An antibody Fv against an Anaerobacillus DUF2642 protein

The starting design was an antibody Fv set against the strands and a neighboring loop of a DUF2642 domain-containing protein from Anaerobacillus. None of these binders was made or assayed; structures and outcomes alike were computed.

Target: MNPLKKLKENSTSVSLELKIPYRGLTSVYGTILDIDEEKHSLLFYTVDFHVVEHFNLKDIDHITAGNQILSFIFVKD

Starting design: VH: QVKLVQSGAEVKKPGASVKVSCKASGYTFTDYIYAWVRQAPGQGLEWIGEIDPKNGETNYAQKFQGRATMTADTSTSTVYMELSSLRSEDTAVYYCARANKPIKKMGVWGQGTTVTVSS VL: DIQMTQSPSSLSASVGDRVTITCQASQDIRKFLNWYQQKPGKAPKLLIYYTYILQSGVPSRFSGSGSGTDYTFTISSLQPEDIATYYCQQSYDLPLTFGGGTKVEIK

The two are predicted to dock like this:
């Protein structure tokens, strides 16, 4: 199963570690609401800003979920 | 299997208290918030409040503040809701539901517990 | 508290009909709105969250749209198993509040 799909289904809180800052932050904490496979993007709820935002997968360096890091493998493809 | 199982039906007199239990299984209990929602006969859904078992934090609708008490026991994966000073208008089916932070979608529900308050 | 006004309170439609239910919030809820289905004697079932995202396992004939204060739930082709009461619920601010419900029947 796609790791992103599991994070969405379980509403796992994660940090998006960004290649380009979002509102001054390179690490954005929240949950994945939906995955757009055609546009290769996430619909993501941001805790710090209480807003929902789209993040392109190409702009994410890796995702941290608790003690685990989800990196490169799904961002590079 | 992800599920919530509630305690059985209760019949109470006005002025009494009731405590309903809701046991979670099939997932990590502390990753979610637990809400209590009631439904009076022929009526809609009414949110009573919620508890985060990770830190014990509770939020109650103002209508229930002071009468409702929610607790969680992480060792048994069980949440409880106690409602005191019961009145006839508290007659309802009481549901527990697993809610996601932060969207507060309630994707998993208990079977409901009927509480009847009559003199 | 955020008031949710749901309409209609009931409706009858034929199998295959398009069914539309609306919810209006007393203030902007920024798409933090969920839809539930409840069959008699059963707990509610989550269908849609964040206005338009289908919960896993929910048939694609169910959809939602809206923004601000005005939200719409649609069943594109009503099926016999869709007889139920439907509720909207805002998740923008506490206390969480539900619409009054819409009872859907087959004519």
């Amino acid at each position: 199963m796609n790791p992103l799909k599991k994070l969405k289904e379980n509403s796992t809180s994660v940090s998006l570690e960004l290649k380009i800052p979002y509102r001054g932050l390179t690490s954005v904490y929240g949950t994945i609401l939906d995955i757009d496979e055609e546009k290769h993007s996430l619909l993501f709820y941001t805790v710090d800003f209480h807003v929902v935002e789209h993040f392109n997968l190409k702009d994410i360096d890796h995702i941290t979920a608790g003690n685990q890091i989800l990196s490169f493998i799904f961002v590079k493809d | 299997q992800v599920k919530l199982v509630q305690s059985g039906a209760e019949v109470k007199k006005p002025g009494a208290s009731v405590k309903v239990s809701c046991k979670a299984s099939g997932y990590t209990f502390t990753d979610y918030i637990y809400a209590w929602v009631r439904q009076a006969p022929g009526q809609g859904l009414e949110w009573i409040g919620e508890i985060d078992p990770k830190n014990g934090e509770t939020n109650y609708a103002q209508k229930f503040q002071g009468r409702a008490t929610m607790t969680a026991d992480t060792s048994t994966s069980t949440v409880y809701m106690e409602l005191s000073s019961l009145r006839s208008e508290d007659t309802a089916v009481y549901y527990c539901a697993r809610a996601n932070k932060p969207i507060k979608k309630m994707g998993v529900w208990g079977q409901g517990t009927t509480v009847t308050v009559s003199s | 508290d955020i008031q949710m006004t749901q309409s209609p309170s009931s409706l009858s439609a034929s199998v295959g009909d398009r069914v539309t239910i609306t919810c209006q919030a007393s203030q902007d809820i920024r798409k933090f709105l969920n839809w539930y289905q409840q069959k008699p004697g059963k707990a509610p079932k989550l269908l849609i969250y964040y206005t338009y995202i289908l919960q896993s396992g929910v048939p694609s004939r169910f959809s939602g749209s809206g923004s601000g204060t005005d939200y719409t739930f649609t069943i594109s082709s009503l099926q016999p198993e869709d007889i139920a009461t439907y509720y909207c619920q805002q998740s923008y601010d506490l206390p969480l509040t539900f619409g009054g419900g819409t009872k859907v029947e087959i004519k």

Binder residues carry H: for the heavy chain or L: for the light, target residues carry no prefix, and numbering is sequential along each chain. L:Tyr49, L:Tyr50 and L:Ile53 gathered around the target's Leu33, while L:Phe32 and L:Tyr92 met His50. H:Pro102 rested on Thr31 and Tyr45, and H:Ile103 on Leu33. H:Tyr32 hydrogen-bonded to the Asn10 backbone, and H:Asn100 to Ser11. Each trial mutated the best design so far, the incumbent.

Trial 1 put isoleucine in place of H:Asp52, which had no lasting target contact, and alanine in place of H:Lys101, which grazed Thr31. The pair was predicted to be detrimental to binding. The variant could not be placed reliably, so contacts offered no explanation.

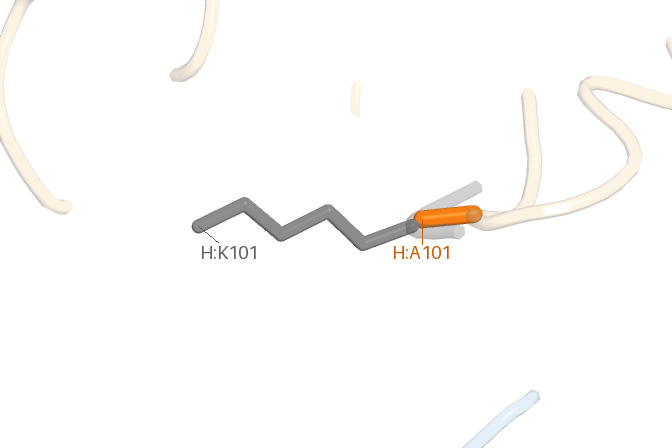
Alanine in place of H:Lys101, with no target residue near enough to draw; close-ups show old side chains gray, new ones orange and target residues blue. Here and below, any dashes link polar atoms that lie close in one sampled model; the text goes by what most predictions agree on, which may be fewer bonds.

Trial 2 put glycine in place of H:Pro102, which lay against Thr31 and Tyr45, and isoleucine in place of H:Lys104, which had no steady partner. Afterward the binder was expected to bind tighter, and it became the incumbent. The glycine backbone hydrogen-bonded to Tyr45, and the isoleucine packed against the same residue. L:Tyr92 gained a backbone hydrogen bond to His50, though H:Ile103 left Leu33. A more flexible loop with a nonpolar side chain may have fitted the aromatic ring better, but neither mutation was tested alone.

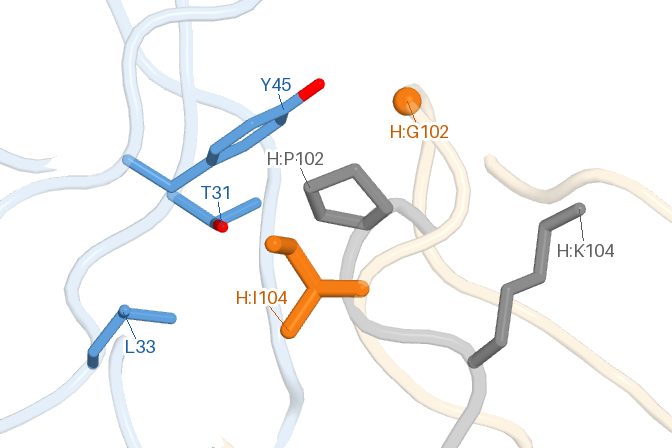
Glycine in place of H:Pro102 and isoleucine in place of H:Lys104, with Thr31, Leu33 and Tyr45.

Trial 3 put leucine in place of L:Tyr50, which covered Leu33, Leu43 and Val52. In simulations, the variant was predicted to bind far less favorably than the incumbent and found no dependable pose. Although leucine is hydrophobic, it probably could not span this patch as a broad ring did.

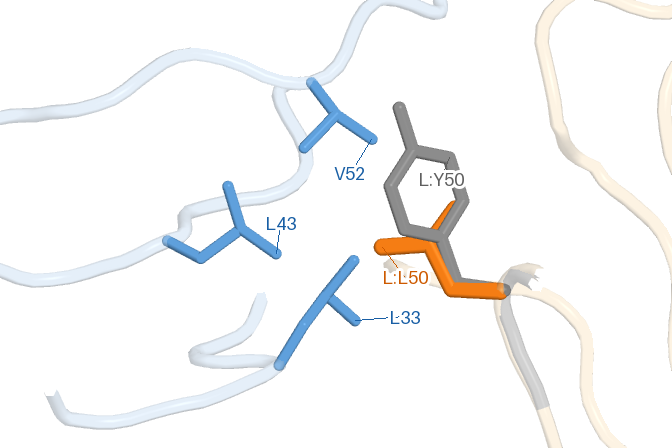
Leucine in place of L:Tyr50, overlaid on the earlier pose, with Leu33, Leu43 and Val52.

Trial 4 put glutamine in place of both H:Tyr32 and H:Asn100, and serine in place of H:Gly102. The tyrosine had engaged Asn10 and Ser11, the asparagine now only brushed Ser11, Thr31 and Tyr45, and the glycine had bonded to Tyr45. The set was predicted to be strongly detrimental. No trustworthy complex emerged; losing the ring and crowding the loop may both have contributed.

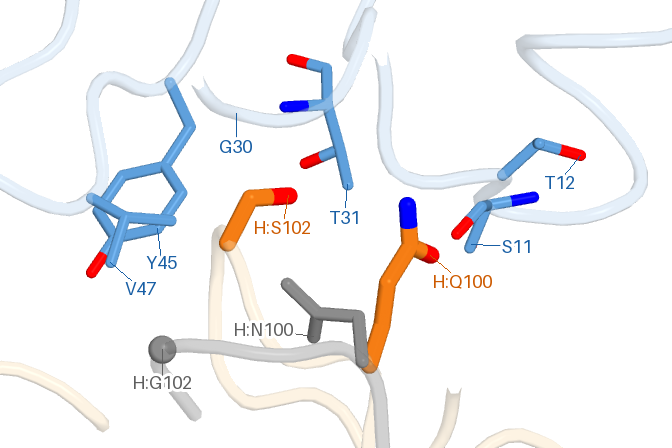
Serine in place of H:Gly102 and glutamine in place of H:Asn100, overlaid on the earlier pose near Ser11, Thr31 and Tyr45.

Trial 5 put proline in place of H:Arg98, which grazed Asn10, and threonine in place of H:Lys101, which skimmed Ser13, Tyr29, Tyr45 and Val47. The binder was then expected to bind much more loosely, and its placement was uncertain. Such faint contacts hardly explained the loss; proline, which restricts the backbone, may have distorted the base of CDR-H3.

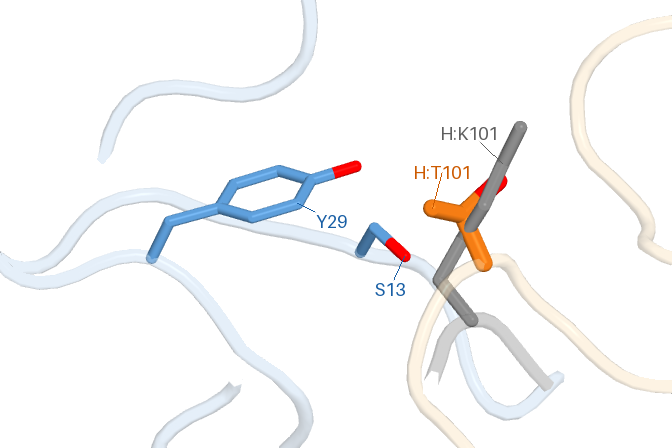
Threonine in place of H:Lys101, overlaid on the earlier pose, with Ser13 and Tyr29.

Trial 6 put serine alone in place of H:Gly102, whose backbone bonded to Tyr45. The modelled variant bound less favorably than the incumbent. Serine hydrogen-bonded to Thr31 and leaned on Tyr45, but the backbone bond disappeared and L:Phe32 lost its packing against His50 and Val51. Even a small side chain here apparently disturbed the fit more than a new hydrogen bond could repay.

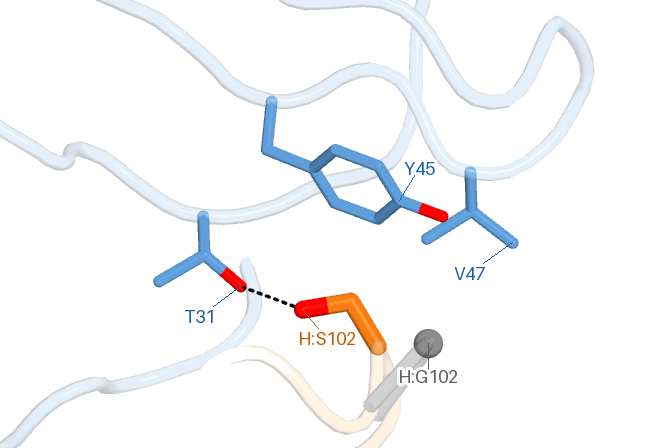
Serine in place of H:Gly102, with Thr31, Tyr45 and Val47.

Trial 7 put asparagine in place of both H:Asp31, which brushed Ser13, and L:Tyr49, which packed against Leu33 and bonded to its backbone. The computed effect on binding was strongly detrimental, with no reliable pose. The tyrosine seemed the likelier cause, since asparagine has neither its reach nor its nonpolar face.

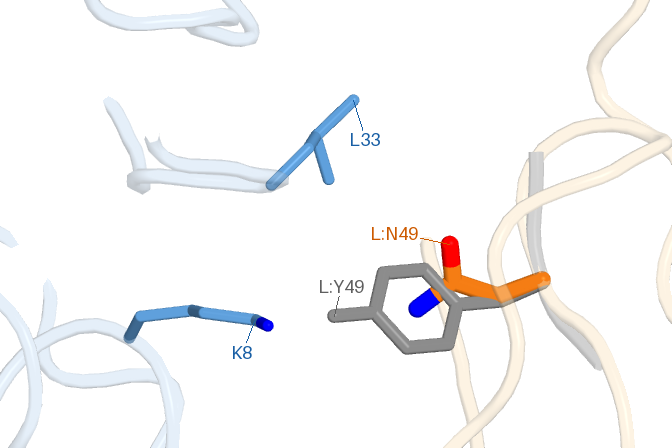
Asparagine in place of L:Tyr49, with Lys8 and Leu33.

Trial 8 put proline in place of H:Gly102, the backbone partner of Tyr45, and glycine in place of L:Lys31, which made no stable contact. Looser binding was predicted. Proline sat against Tyr45 and Val47 without the hydrogen bond, and L:Phe32 again left Val51, although H:Ile104 reached Leu33. Together with the serine result, this suggested that the loop needed glycine's smallness or flexibility, though the light-chain mutation may also have mattered.

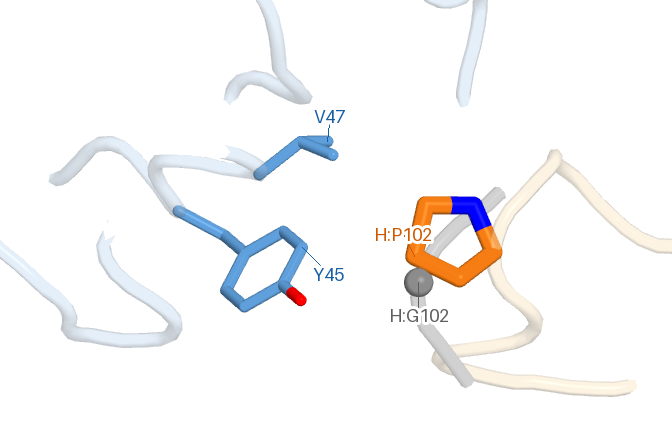
Proline in place of H:Gly102, with Tyr45 and Val47.

Trial 9 put glutamine in place of L:Tyr49, serine in place of L:Tyr50 and glutamine in place of L:Ser91. The tyrosines had covered the Leu33 patch, and the serine had grazed His50. As modelled, the variant bound far less favorably than the incumbent and had no clear placement. Smaller polar side chains probably left the hydrophobic patch uncovered.

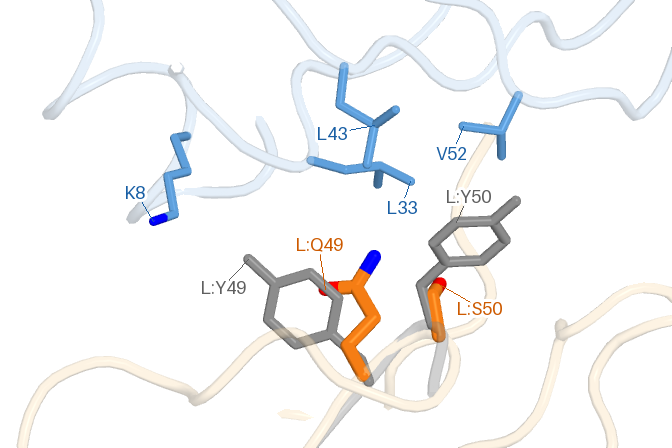
Serine in place of L:Tyr50 and glutamine in place of L:Tyr49, overlaid on the earlier pose near Leu33, Leu43 and Val52.

Trial 10 put proline in place of H:Asn100, leucine in place of H:Lys105 and histidine in place of L:Gln55. The asparagine had lightly touched Ser11, Thr31 and Tyr45, the lysine had hydrogen-bonded to Ser11, and the glutamine had lacked a steady partner. The combination was predicted to be beneficial and became the incumbent. Proline packed against Ser11 and Thr31, while leucine only grazed Ser11, and histidine Glu9. H:Arg98 now bonded to the Asn10 backbone, and H:Lys101 lay against Ser13 and bonded to it through its own backbone. Proline may have held the loop in a matching shape, although its share was not isolated.

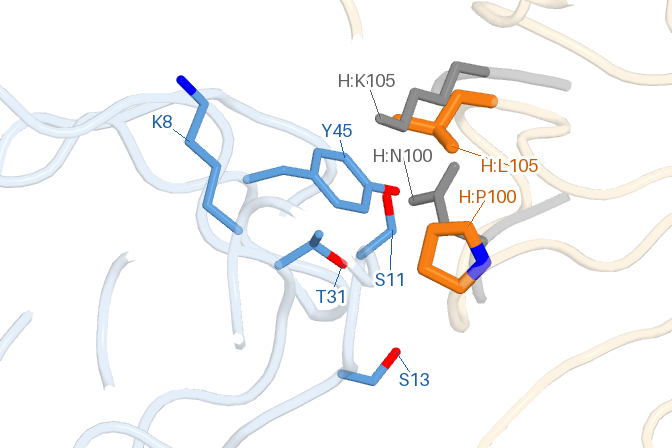
Proline in place of H:Asn100 and leucine in place of H:Lys105, near Ser11, Ser13 and Thr31.

Trial 11 put serine in place of H:Asp31, aspartate in place of H:Pro100 and tyrosine in place of H:Lys101. These had, respectively, brushed Ser13, rested on Ser11 and Thr31, and engaged Ser13 and Tyr29. Afterward the binder was expected to bind much more loosely, and no convincing pose appeared. A new charge and a bulky ring may have upset the close fit of CDR-H3.

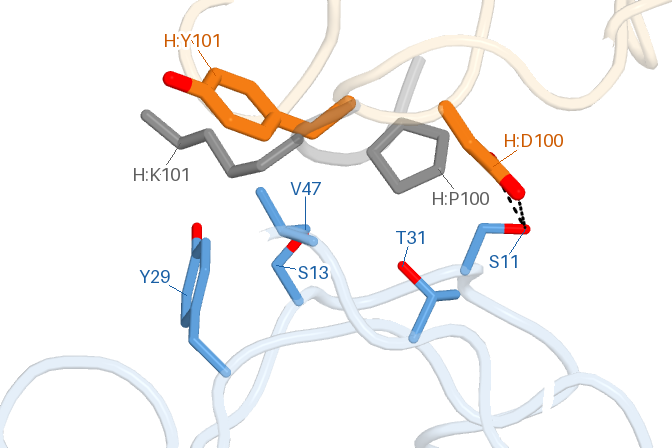
Tyrosine in place of H:Lys101 and aspartate in place of H:Pro100, near Ser11, Ser13, Tyr29 and Thr31.

Trial 12 put tyrosine in place of H:Pro100, lysine in place of H:Ile104 and asparagine in place of L:Ile53. The proline had touched Ser11 and Thr31, H:Ile104 had met Tyr45, and L:Ile53 had lain over Leu33 and Asp34. The modelled variant bound far less favorably than the incumbent, with its position unresolved. Polar replacements for the isoleucines plausibly cost hydrophobic packing, and tyrosine may have been too large.

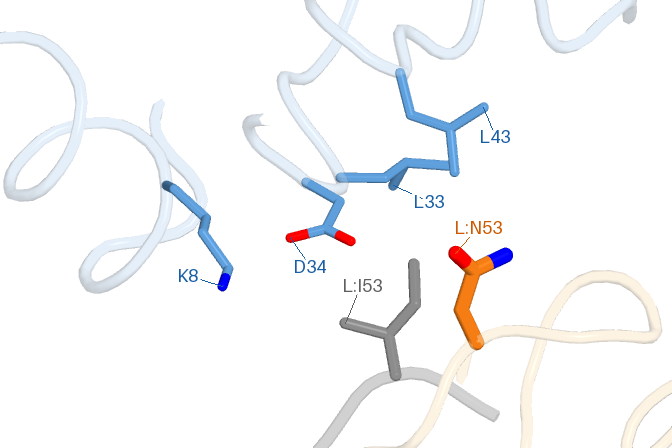
Asparagine in place of L:Ile53, with Lys8, Leu33, Asp34 and Leu43.

Trial 13 put leucine in place of both H:Asp31, which skimmed Ser13, and H:Pro100, which sat on Ser11 and Thr31. It also put histidine in place of L:Tyr92, a partner of His50. The set was predicted to be detrimental. H:Leu31 made no lasting contact, and L:His92 kept the backbone bond to His50 but lost the packing. H:Leu100 retained proline's partners, yet the bonds from H:Arg98 to Asn10 and H:Lys101 to Ser13 vanished, suggesting that proline had shaped the loop as well as filled space.

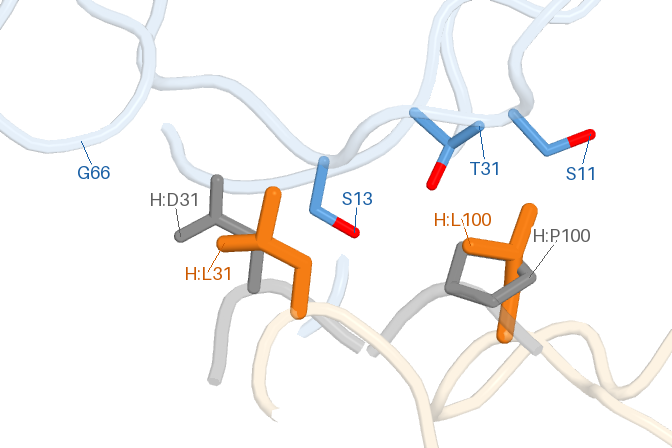
Leucine in place of H:Pro100 and H:Asp31, with Ser11, Ser13, Thr31 and Gly66.

Trial 14 put glycine in place of H:Tyr32, which bonded to the Asn10 backbone and by now both bonded to and packed against Thr12. The binder was then expected to bind more loosely. Glycine kept none of these contacts, which probably accounted for the loss.

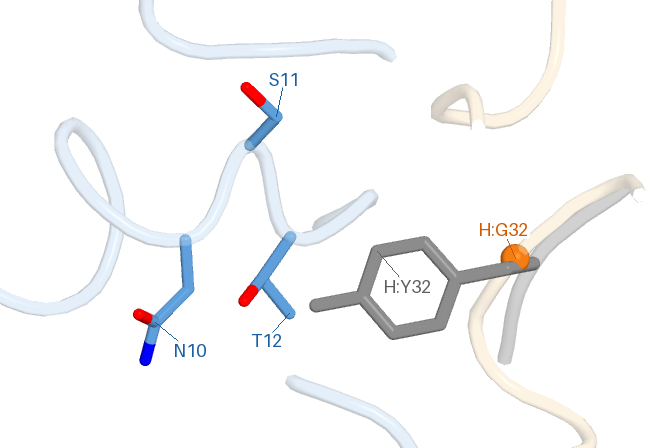
Glycine in place of H:Tyr32, with Asn10, Ser11 and Thr12.

Trial 15 put lysine in place of H:Glu57, a CDR-H2 residue without persistent target contact. In simulations, the variant was predicted to bind more favorably than the incumbent and replaced it. Lysine found no steady partner either, though H:Ile104 gained packing against Leu33. Direct contacts did not explain the gain; the charge reversal may have acted indirectly.

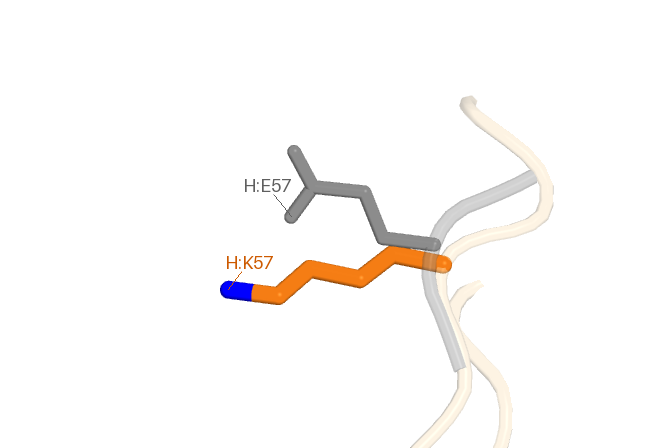
Lysine in place of H:Glu57, with no target residue near enough to draw.

The best design carried H:Lys57, H:Pro100, H:Gly102, H:Ile104, H:Leu105 and L:His55, from trials 2, 10 and 15. It was predicted to bind far better than the start, with a confidently modelled interface.

Final design: VH: QVKLVQSGAEVKKPGASVKVSCKASGYTFTDYIYAWVRQAPGQGLEWIGEIDPKNGKTNYAQKFQGRATMTADTSTSTVYMELSSLRSEDTAVYYCARAPKGIILMGVWGQGTTVTVSS VL: DIQMTQSPSSLSASVGDRVTITCQASQDIRKFLNWYQQKPGKAPKLLIYYTYILHSGVPSRFSGSGSGTDYTFTISSLQPEDIATYYCQQSYDLPLTFGGGTKVEIK

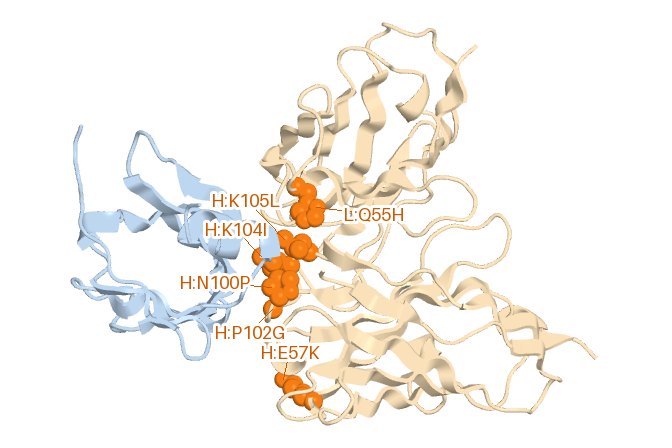
The final complex, with the target pale blue, the binder pale orange and side chains that differ from the start as orange spheres.

The predictions favored broad nonpolar cover for the target's strands: L:Tyr49, L:Tyr50 and L:Ile53 around Leu33, aromatic L:Phe32 and L:Tyr92 by His50, and H:Ile104 across Thr31, Leu33 and Tyr45. Along the polar stretch from Asn10 to Ser13, they favored hydrogen bonds from H:Tyr32, H:Arg98 and the H:Lys101 backbone. CDR-H3 fared best with rigid H:Pro100 and flexible H:Gly102, and lysine was preferred to glutamate at H:57.

The clearest things to avoid, as computed for single mutations, were losing the ring of L:Tyr50 or H:Tyr32 and adding a side chain at H:Gly102. Combined mutations also argued, less specifically, against small polar residues over the Leu33 patch and against replacing H:Arg98, H:Pro100 or H:Lys101.